# Fitting a minibinder to the helix and strands of a DUF1737 protein

The site on this DUF1737 domain-containing protein from Verrucomicrobiae posed a mixed chemical problem. A helix carrying both charged and aliphatic side chains lay beside largely nonpolar strands and a loop, so a binder had to bury greasy surface while accommodating nearby charges.

Target sequence: MGKRTQTFHPGFTMSDRIKDYKLIQRYQVEDLEKDVKEHIRAGYELLGAPHLTTDQEKILYTQPMILRGNF

Starting binder, 90 residues: SNKYLIVEQHIEVLRRLYRIIKEEGLPPEYMYDIMENVLRTFGFSDDKIDEIMDEVEDLLKKGKVDEAFEILKKAMFEQVDEQLKKLLKQ

Predicted starting complex, target first:
């Protein structure tokens, strides 16, 4: 339940070239950087811009990522 | 203030993504697209985005990384100030 990355679109969605979709979410930018790098090395691509949600005490850093099936 | 913190933290994330893109040998276009999308999220017009990105891309190609991110950060500070001024006048 507390998983930070989840597959939101199983492999038979309208985007049939997408094998996996993850939202990398971390409260520390260093942790976001580490997770993004690990996913890039696993073949994921950056999907659009990072998103930052703020309040007076915390920033939540989000980077969407996608894994495509074929060339 | 908090408004400048959000800009600074966007720049921090963008610098880290740039480092990853360079380290992993990804095409630099990944970075340009991300920067454009961040600028669009801040409400920049297409013409202004083109102007900013022309300068940023040129600086990055010349290896002037700190200057490129300072140009981006300065533009974003100014945009946040302009948006706040509009809200307070309403």
């Amino acid at each position: 339940m507390g998983k930070r990355t989840q597959t939101f679109h199983p492999g038979f969605t309208m985007s049939d070239r997408i094998k996996d979709y993850k939202l990398i979410q971390r409260y520390q930018v260093e942790d976001l950087e580490k997770d993004v790098k690990e996913h890039i090395r696993a073949g994921y691509e950056l999907l659009g811009a990072p998103h930052l949600t703020t309040d007076q005490e915390k920033i939540l850093y989000t980077q969407p990522m996608i894994l495509r099936g074929n060339f | 203030s908090n408004k400048y913190l959000i800009v600074e933290q966007h720049i921090e994330v963008l610098r880290r993504l740039y480092r990853i893109i360079k380290e992993e040998g990804l095409p630099p276009e990944y970075m340009y697209d991300i920067m454009e999308n961040v600028l669009r999220t801040f409400g920049f017009s297409d013409d202004k985005i083109d102007e900013i990105m022309d300068e940023v891309e040129d600086l990055l190609k010349k290896g002037k990384v700190d200057e490129a991110f300072e140009i981006l950060k300065k533009a974003m500070f100014e945009q946040v100030d302009e948006q706040l001024k509009k809200l307070l006048k309403q």

All structures and effects on binding came from computational prediction, and none was measured. Each round made substitutions in the binder and compared the variant with the parent sequence, the best design up to that point.

## Along the binder's first helix

Round 1 combined I6Y, R16Y and I34Y. Ile6 had packed on target Leu52, Ile34 on target Leu46, and Arg16 on target Val29 and Glu33, forming a salt bridge with the latter. After these substitutions, the binder was predicted to bind about as before, and the parent was kept. In a shifted pose, Tyr6 hydrogen-bonded to target Thr54, Tyr34 reached target Pro50, and Tyr16 spread along the target helix and hydrogen-bonded to Gln63. These gains perhaps offset losing the salt bridge and binder Gln9's hydrogen bond to target Tyr61.

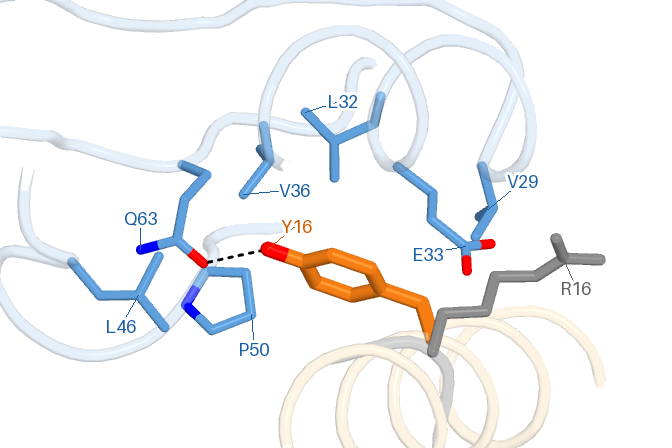
R16Y near target Val29, Glu33 and Gln63, with the old side chain gray, the new one orange and target residues blue. Each close-up shows one of several predicted models, with close polar atoms joined by dashes; some don't hold up in repeat predictions, and the text doesn't count them.

Round 2 paired N2D with V13N. Asn2 had no stable contact, whereas Val13 packed on target Pro50 and Tyr61. Upon substitution, the modelled complex formed far less readily, with no reliable pose. Burying a polar amide against those rings was the likelier cause, though it was not tested alone.

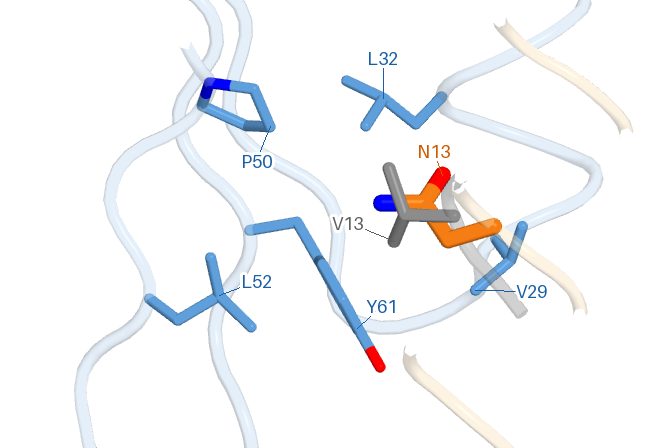
V13N among target Pro50, Leu52 and Tyr61.

Round 3 made L14I and E24D. Leu14 had grazed target Pro50, while Glu24 packed on target Ile40 and Arg41 and paired with the arginine's charge. Edited this way, the binder was expected to bind less strongly. Asp24 kept the salt bridge but lost the packing, Ile14 made no lasting contact, and binder Leu5, Ile34 and Val38 lost theirs. Charge alone apparently could not replace glutamate's reach, although L14I may have contributed.

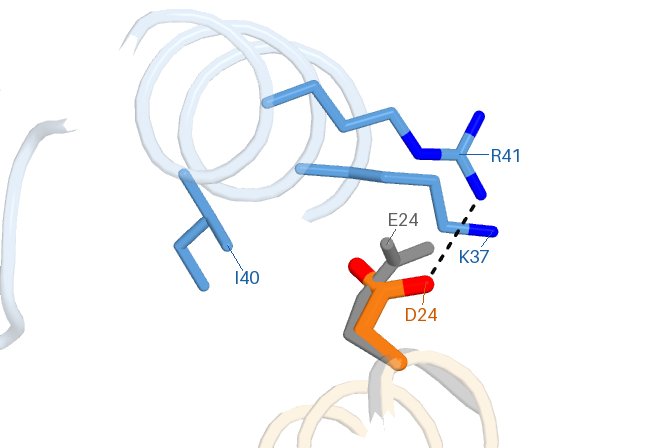
E24D beside target Ile40 and Arg41, with the old binder overlaid on the new pose.

Round 4 introduced L5S and L17A, where the leucines had rested on target Ile59 and Pro50, respectively. The variant's predicted interaction lost a great deal of strength against the parent sequence, and its placement became uncertain. Shortening both side chains probably removed too much nonpolar contact.

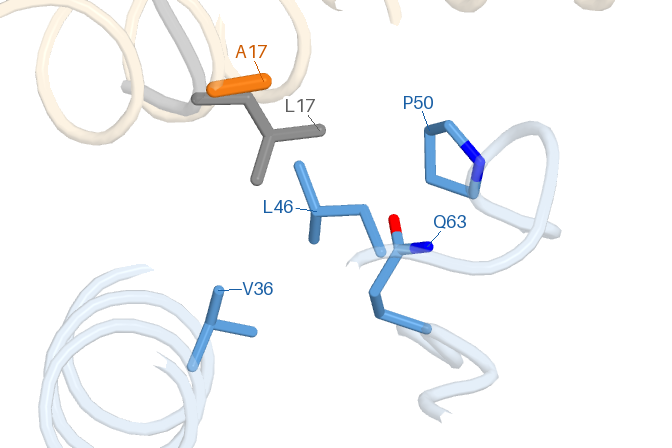
L17A near target Val36, Leu46 and Pro50, overlaid on the parent's pose.

Round 5 tested Q9F and E24L. Gln9 had packed on target Ile59 and hydrogen-bonded to Tyr61, and Glu24 had bridged to target Arg41. After the change, the binder was predicted to bind much more loosely, without a dependable pose. Neither replacement could make those polar bonds, which plausibly outweighed any added hydrophobicity.

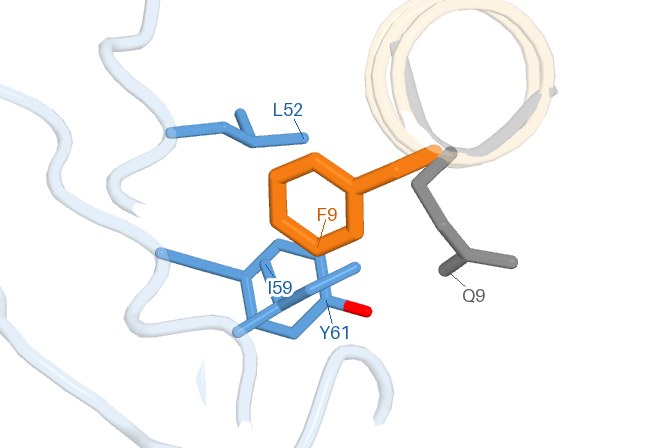
Q9F beside target Ile59 and Tyr61, overlaid on the parent's pose.

## The target's strands and loop

Round 6 brought together L5Y and N37D. Leu5 had packed on target Ile59, and Asn37 had brushed target Gly48 and Ala49. Upon substitution, the modelled complex formed more readily, and this variant became the parent sequence. Tyr5 stayed on Ile59, now joined by binder Ile6, while Asp37 also lightly touched target His9. Binder Tyr30 gained target Leu46, though Val38 left target Pro50. Broader coverage of Ile59 may have helped, but neither substitution was isolated.

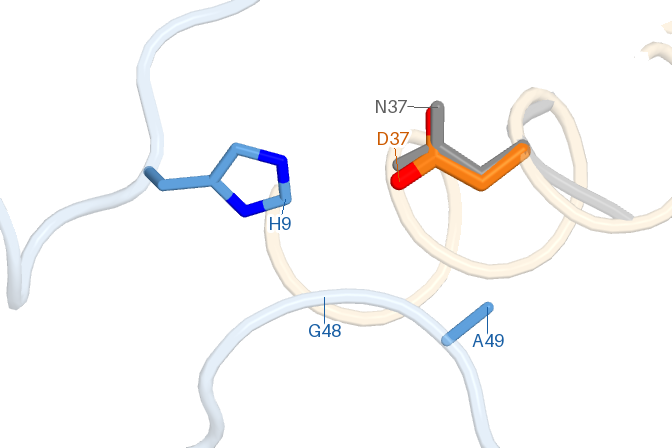
N37D near target His9, Gly48 and Ala49, with the old binder overlaid on the new pose.

Round 7 combined E12L, L14I and I21W. Glu12 had lain against target Val29, Leu14 marginally against Pro50, and Ile21 against Leu46. With these substitutions, the binder was expected to bind less strongly. Leu12 retained Val29, and Trp21 spanned target Ile40 and Leu46, but binder Leu26 lost Ile40, so the indole may simply have displaced a neighbour. Ile14 again lacked a stable contact, making L14I a suspect shared with round 3.

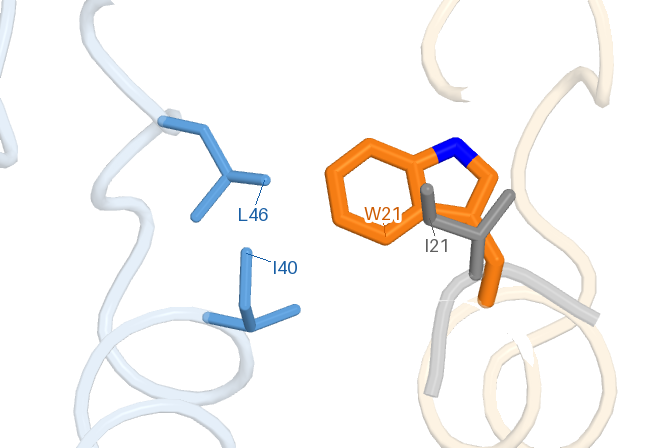
I21W against target Ile40 and Leu46.

Round 8 made V13I and D33R. In this parent, Val13 nestled among target Val29, Pro50, Leu52 and Tyr61, and Asp33 touched target His9. The computed interaction lost strength against the parent sequence. Ile13 reached target Leu32 but gave up Leu52 and Tyr61, binder Ile6 also left Leu52, and Arg33 found no partner. The pocket seemed sensitive to even one extra carbon, although the charge reversal could also have mattered.

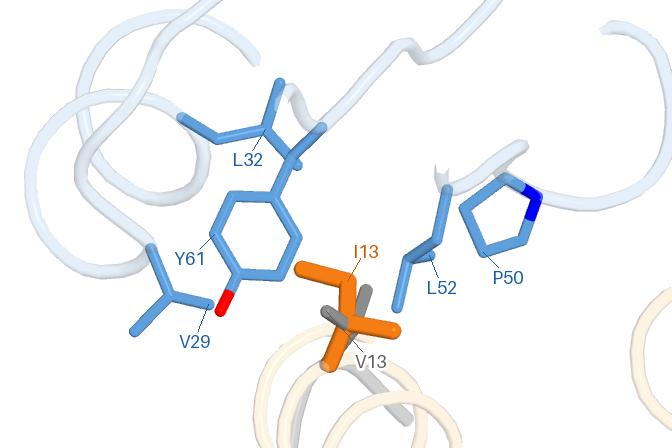
V13I among target Val29, Leu32, Pro50, Leu52 and Tyr61.

Round 9 paired E36D with D37A. Glu36 had formed a salt bridge with target Arg4, and Asp37 had skimmed target His9, Gly48 and Ala49. After both substitutions, predicted binding stayed about the same, and the parent stood. Asp36 lost Arg4, while Ala37 packed on Ala49 and binder Val38 regained target Pro50. Either the salt bridge was worth little or the new packing compensated.

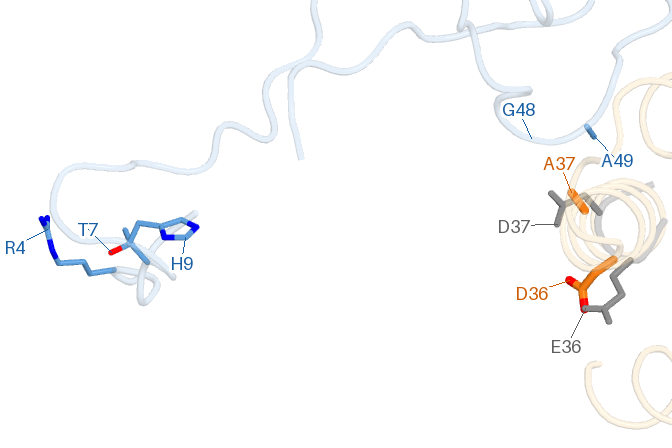
E36D and D37A near target Arg4, His9, Gly48 and Ala49.

Round 10 introduced I6L and I34V. Ile6 had contacted target Leu52 and Ile59, and Ile34 target Leu46 and Ala49. Upon these changes, the complex was predicted to form more readily, and both were carried forward. Leu6 kept only Ile59, and Val34 lay on Leu46 and Gly48. Binder Leu17 gained target Val36 and Leu46, while Ile21 left Leu46. The pair perhaps let the helices settle more snugly around Leu17.

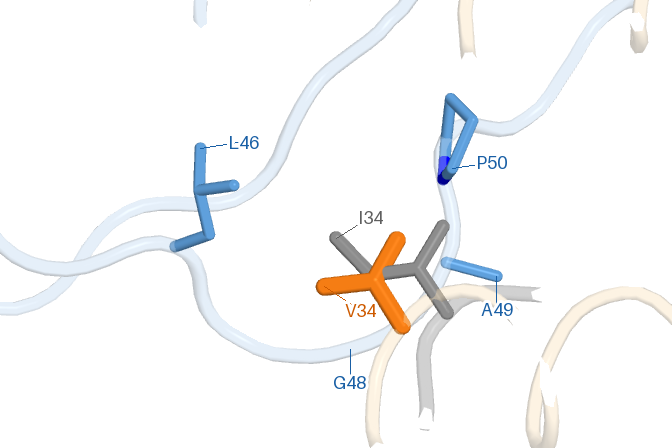
I34V beside target Leu46, Gly48 and Ala49.

## The target helix and the interface rim

Round 11 tested E12P, I20N and L26N. Glu12 had touched target Val29, Ile20 had packed along target Glu33, Val36, Lys37 and Ile40, and Leu26 had covered Ile40. So edited, the binder was expected to bind far less strongly, and no trustworthy pose emerged. Proline could have distorted the first helix, and both asparagines put polar groups where hydrocarbon had packed.

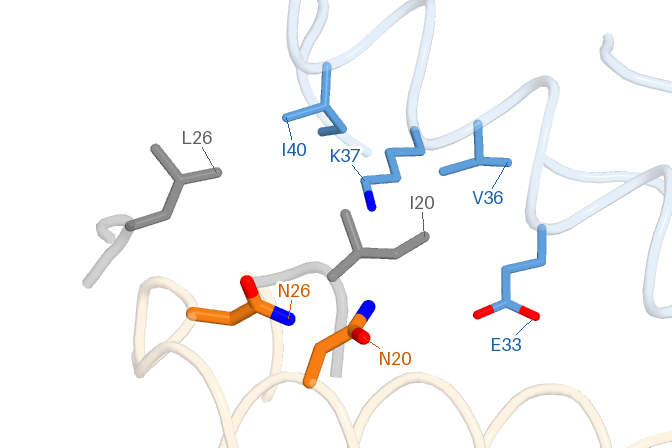
I20N and L26N near target Val36, Lys37 and Ile40, overlaid on the parent's pose.

Round 12 combined H10E, D33P and V65A. His10 had packed on target Leu52, while Asp33 and Val65 had no persistent contact in this parent. The variant's predicted interaction gained strength, making it the new parent sequence. Glu10 only grazed target Pro50 and Leu52, and Pro33 and Ala65 made no stable contacts. Binder Asp37, however, gained a hydrogen bond to the backbone of target Ala49. A small repositioning of the second helix may have helped, but several packing contacts also vanished, leaving the gain only partly explained.

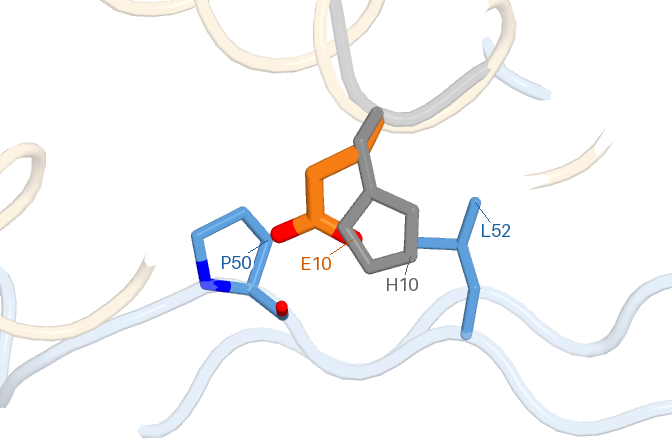
H10E beside target Pro50 and Leu52.

Round 13 made Y5H, R16N and I20Y. Tyr5 had covered target Ile59, Arg16 had engaged Val29 and Glu33, and Ile20 had fitted against Glu33, Val36 and Lys37. After these substitutions, the binder was predicted to bind far more loosely, with no settled pose. A smaller ring, a removed salt bridge and possible crowding at position 20 could each have contributed.

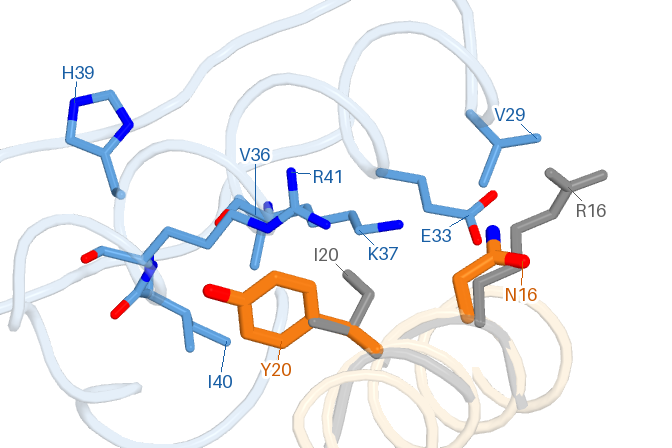
R16N and I20Y along target Val29, Glu33, Val36 and Lys37, overlaid on the parent's pose.

Round 14 tried Y5Q, I20Q and P33V. Tyr5 and Ile20 had the same partners as in round 13, and Pro33 had none. Upon substitution, the modelled complex formed much less readily and could not be placed reliably. The glutamines probably suited the nonpolar surfaces of target Ile59 and Val36 poorly, though P33V could not be excluded.

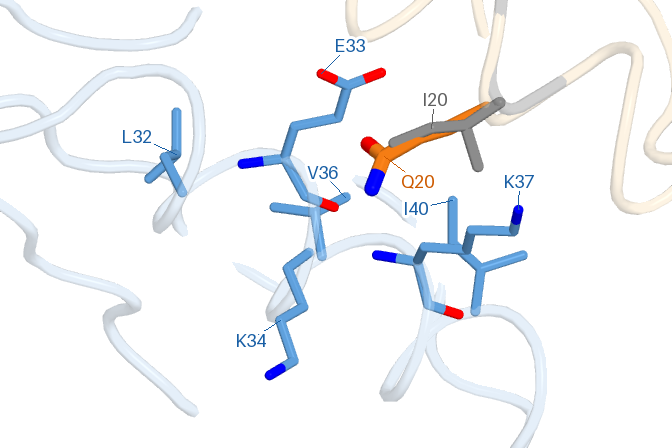
I20Q near target Glu33, Val36 and Lys37, overlaid on the parent's pose.

Round 15 introduced P28L and K73R, in the binder's second and fourth helices, where neither original residue steadily touched the target. With these changes, the binder was expected to bind about as strongly, and the parent was retained. The replacements also stayed clear of the interface, which probably explained their lack of effect.

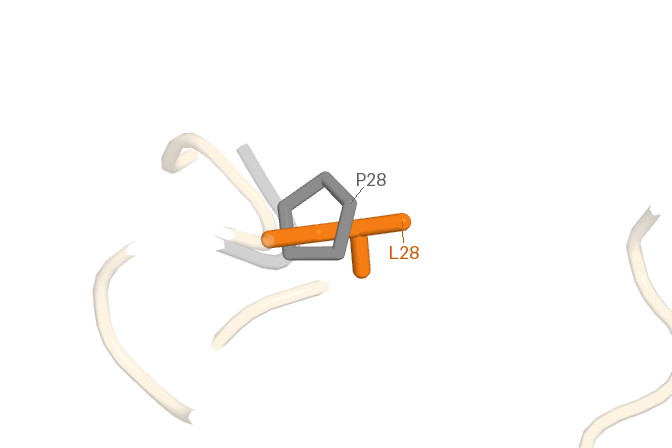
P28L, with no target residue close enough to be drawn.

Round 16 combined K3A, E10Q and V38A. Lys3 had no stable contact, Glu10 grazed target Pro50 and Leu52, and Val38 packed on target Ala49. The computed interaction roughly kept the strength of the parent sequence, which remained in place. Gln10 packed on Leu52 and hydrogen-bonded to the Pro50 backbone, Ala38 only brushed Ala49, and Ala3 stayed uninvolved. The gain at position 10 perhaps balanced the loss at 38.

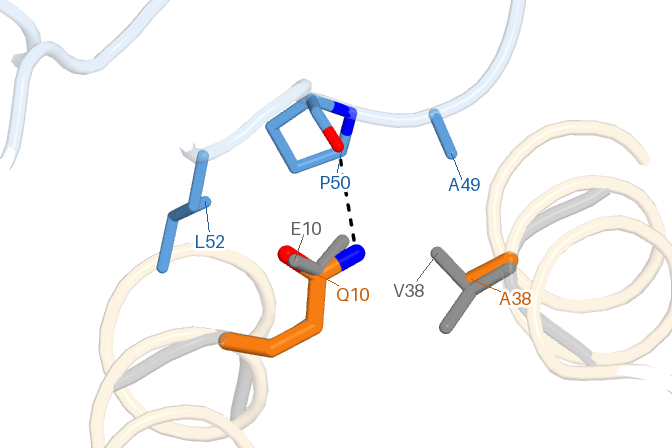
E10Q and V38A beside target Ala49, Pro50 and Leu52.

## The assembled interface

The best design came from round 12 and carried L5Y, I6L, H10E, D33P, I34V, N37D and V65A. It was predicted to bind far better than the start, with a confidently modelled interface.

Final sequence: SNKYYLVEQEIEVLRRLYRIIKEEGLPPEYMYPVMEDVLRTFGFSDDKIDEIMDEVEDLLKKGKADEAFEILKKAMFEQVDEQLKKLLKQ

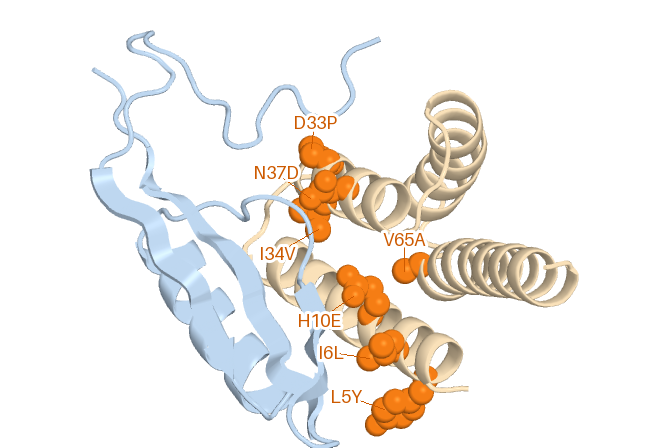
The final complex, with the target pale blue, the binder pale orange and side chains differing from the start as orange spheres.

Because substitutions came in groups, single-position preferences remained inferences. The predictions favored a nonpolar stripe along the binder's first helix: Tyr5 and Leu6 on target Ile59, compact Val13 on Pro50 and Tyr61, Leu14 on Pro50, Leu17 among Val36, Leu46 and Pro50, and aliphatic Ile20 against the target helix.

Around that stripe, they favored long polar side chains, with Gln9 bonding to target Tyr61, Arg16 and Arg19 pairing with Glu33, Glu23 with Lys37, and Glu24 with Arg41. On the second helix, modestly sized Val34, Asp37 and Val38 suited the target's Leu46 to Ala49 loop, although variants with alanine at 37 or 38 held level.

The predictions argued against shrinking the stripe's residues or making them polar, adding bulk at 13, 20 or 21, placing isoleucine at 14 or proline within the first helix, and trading away the polar reach of Gln9 and Glu24.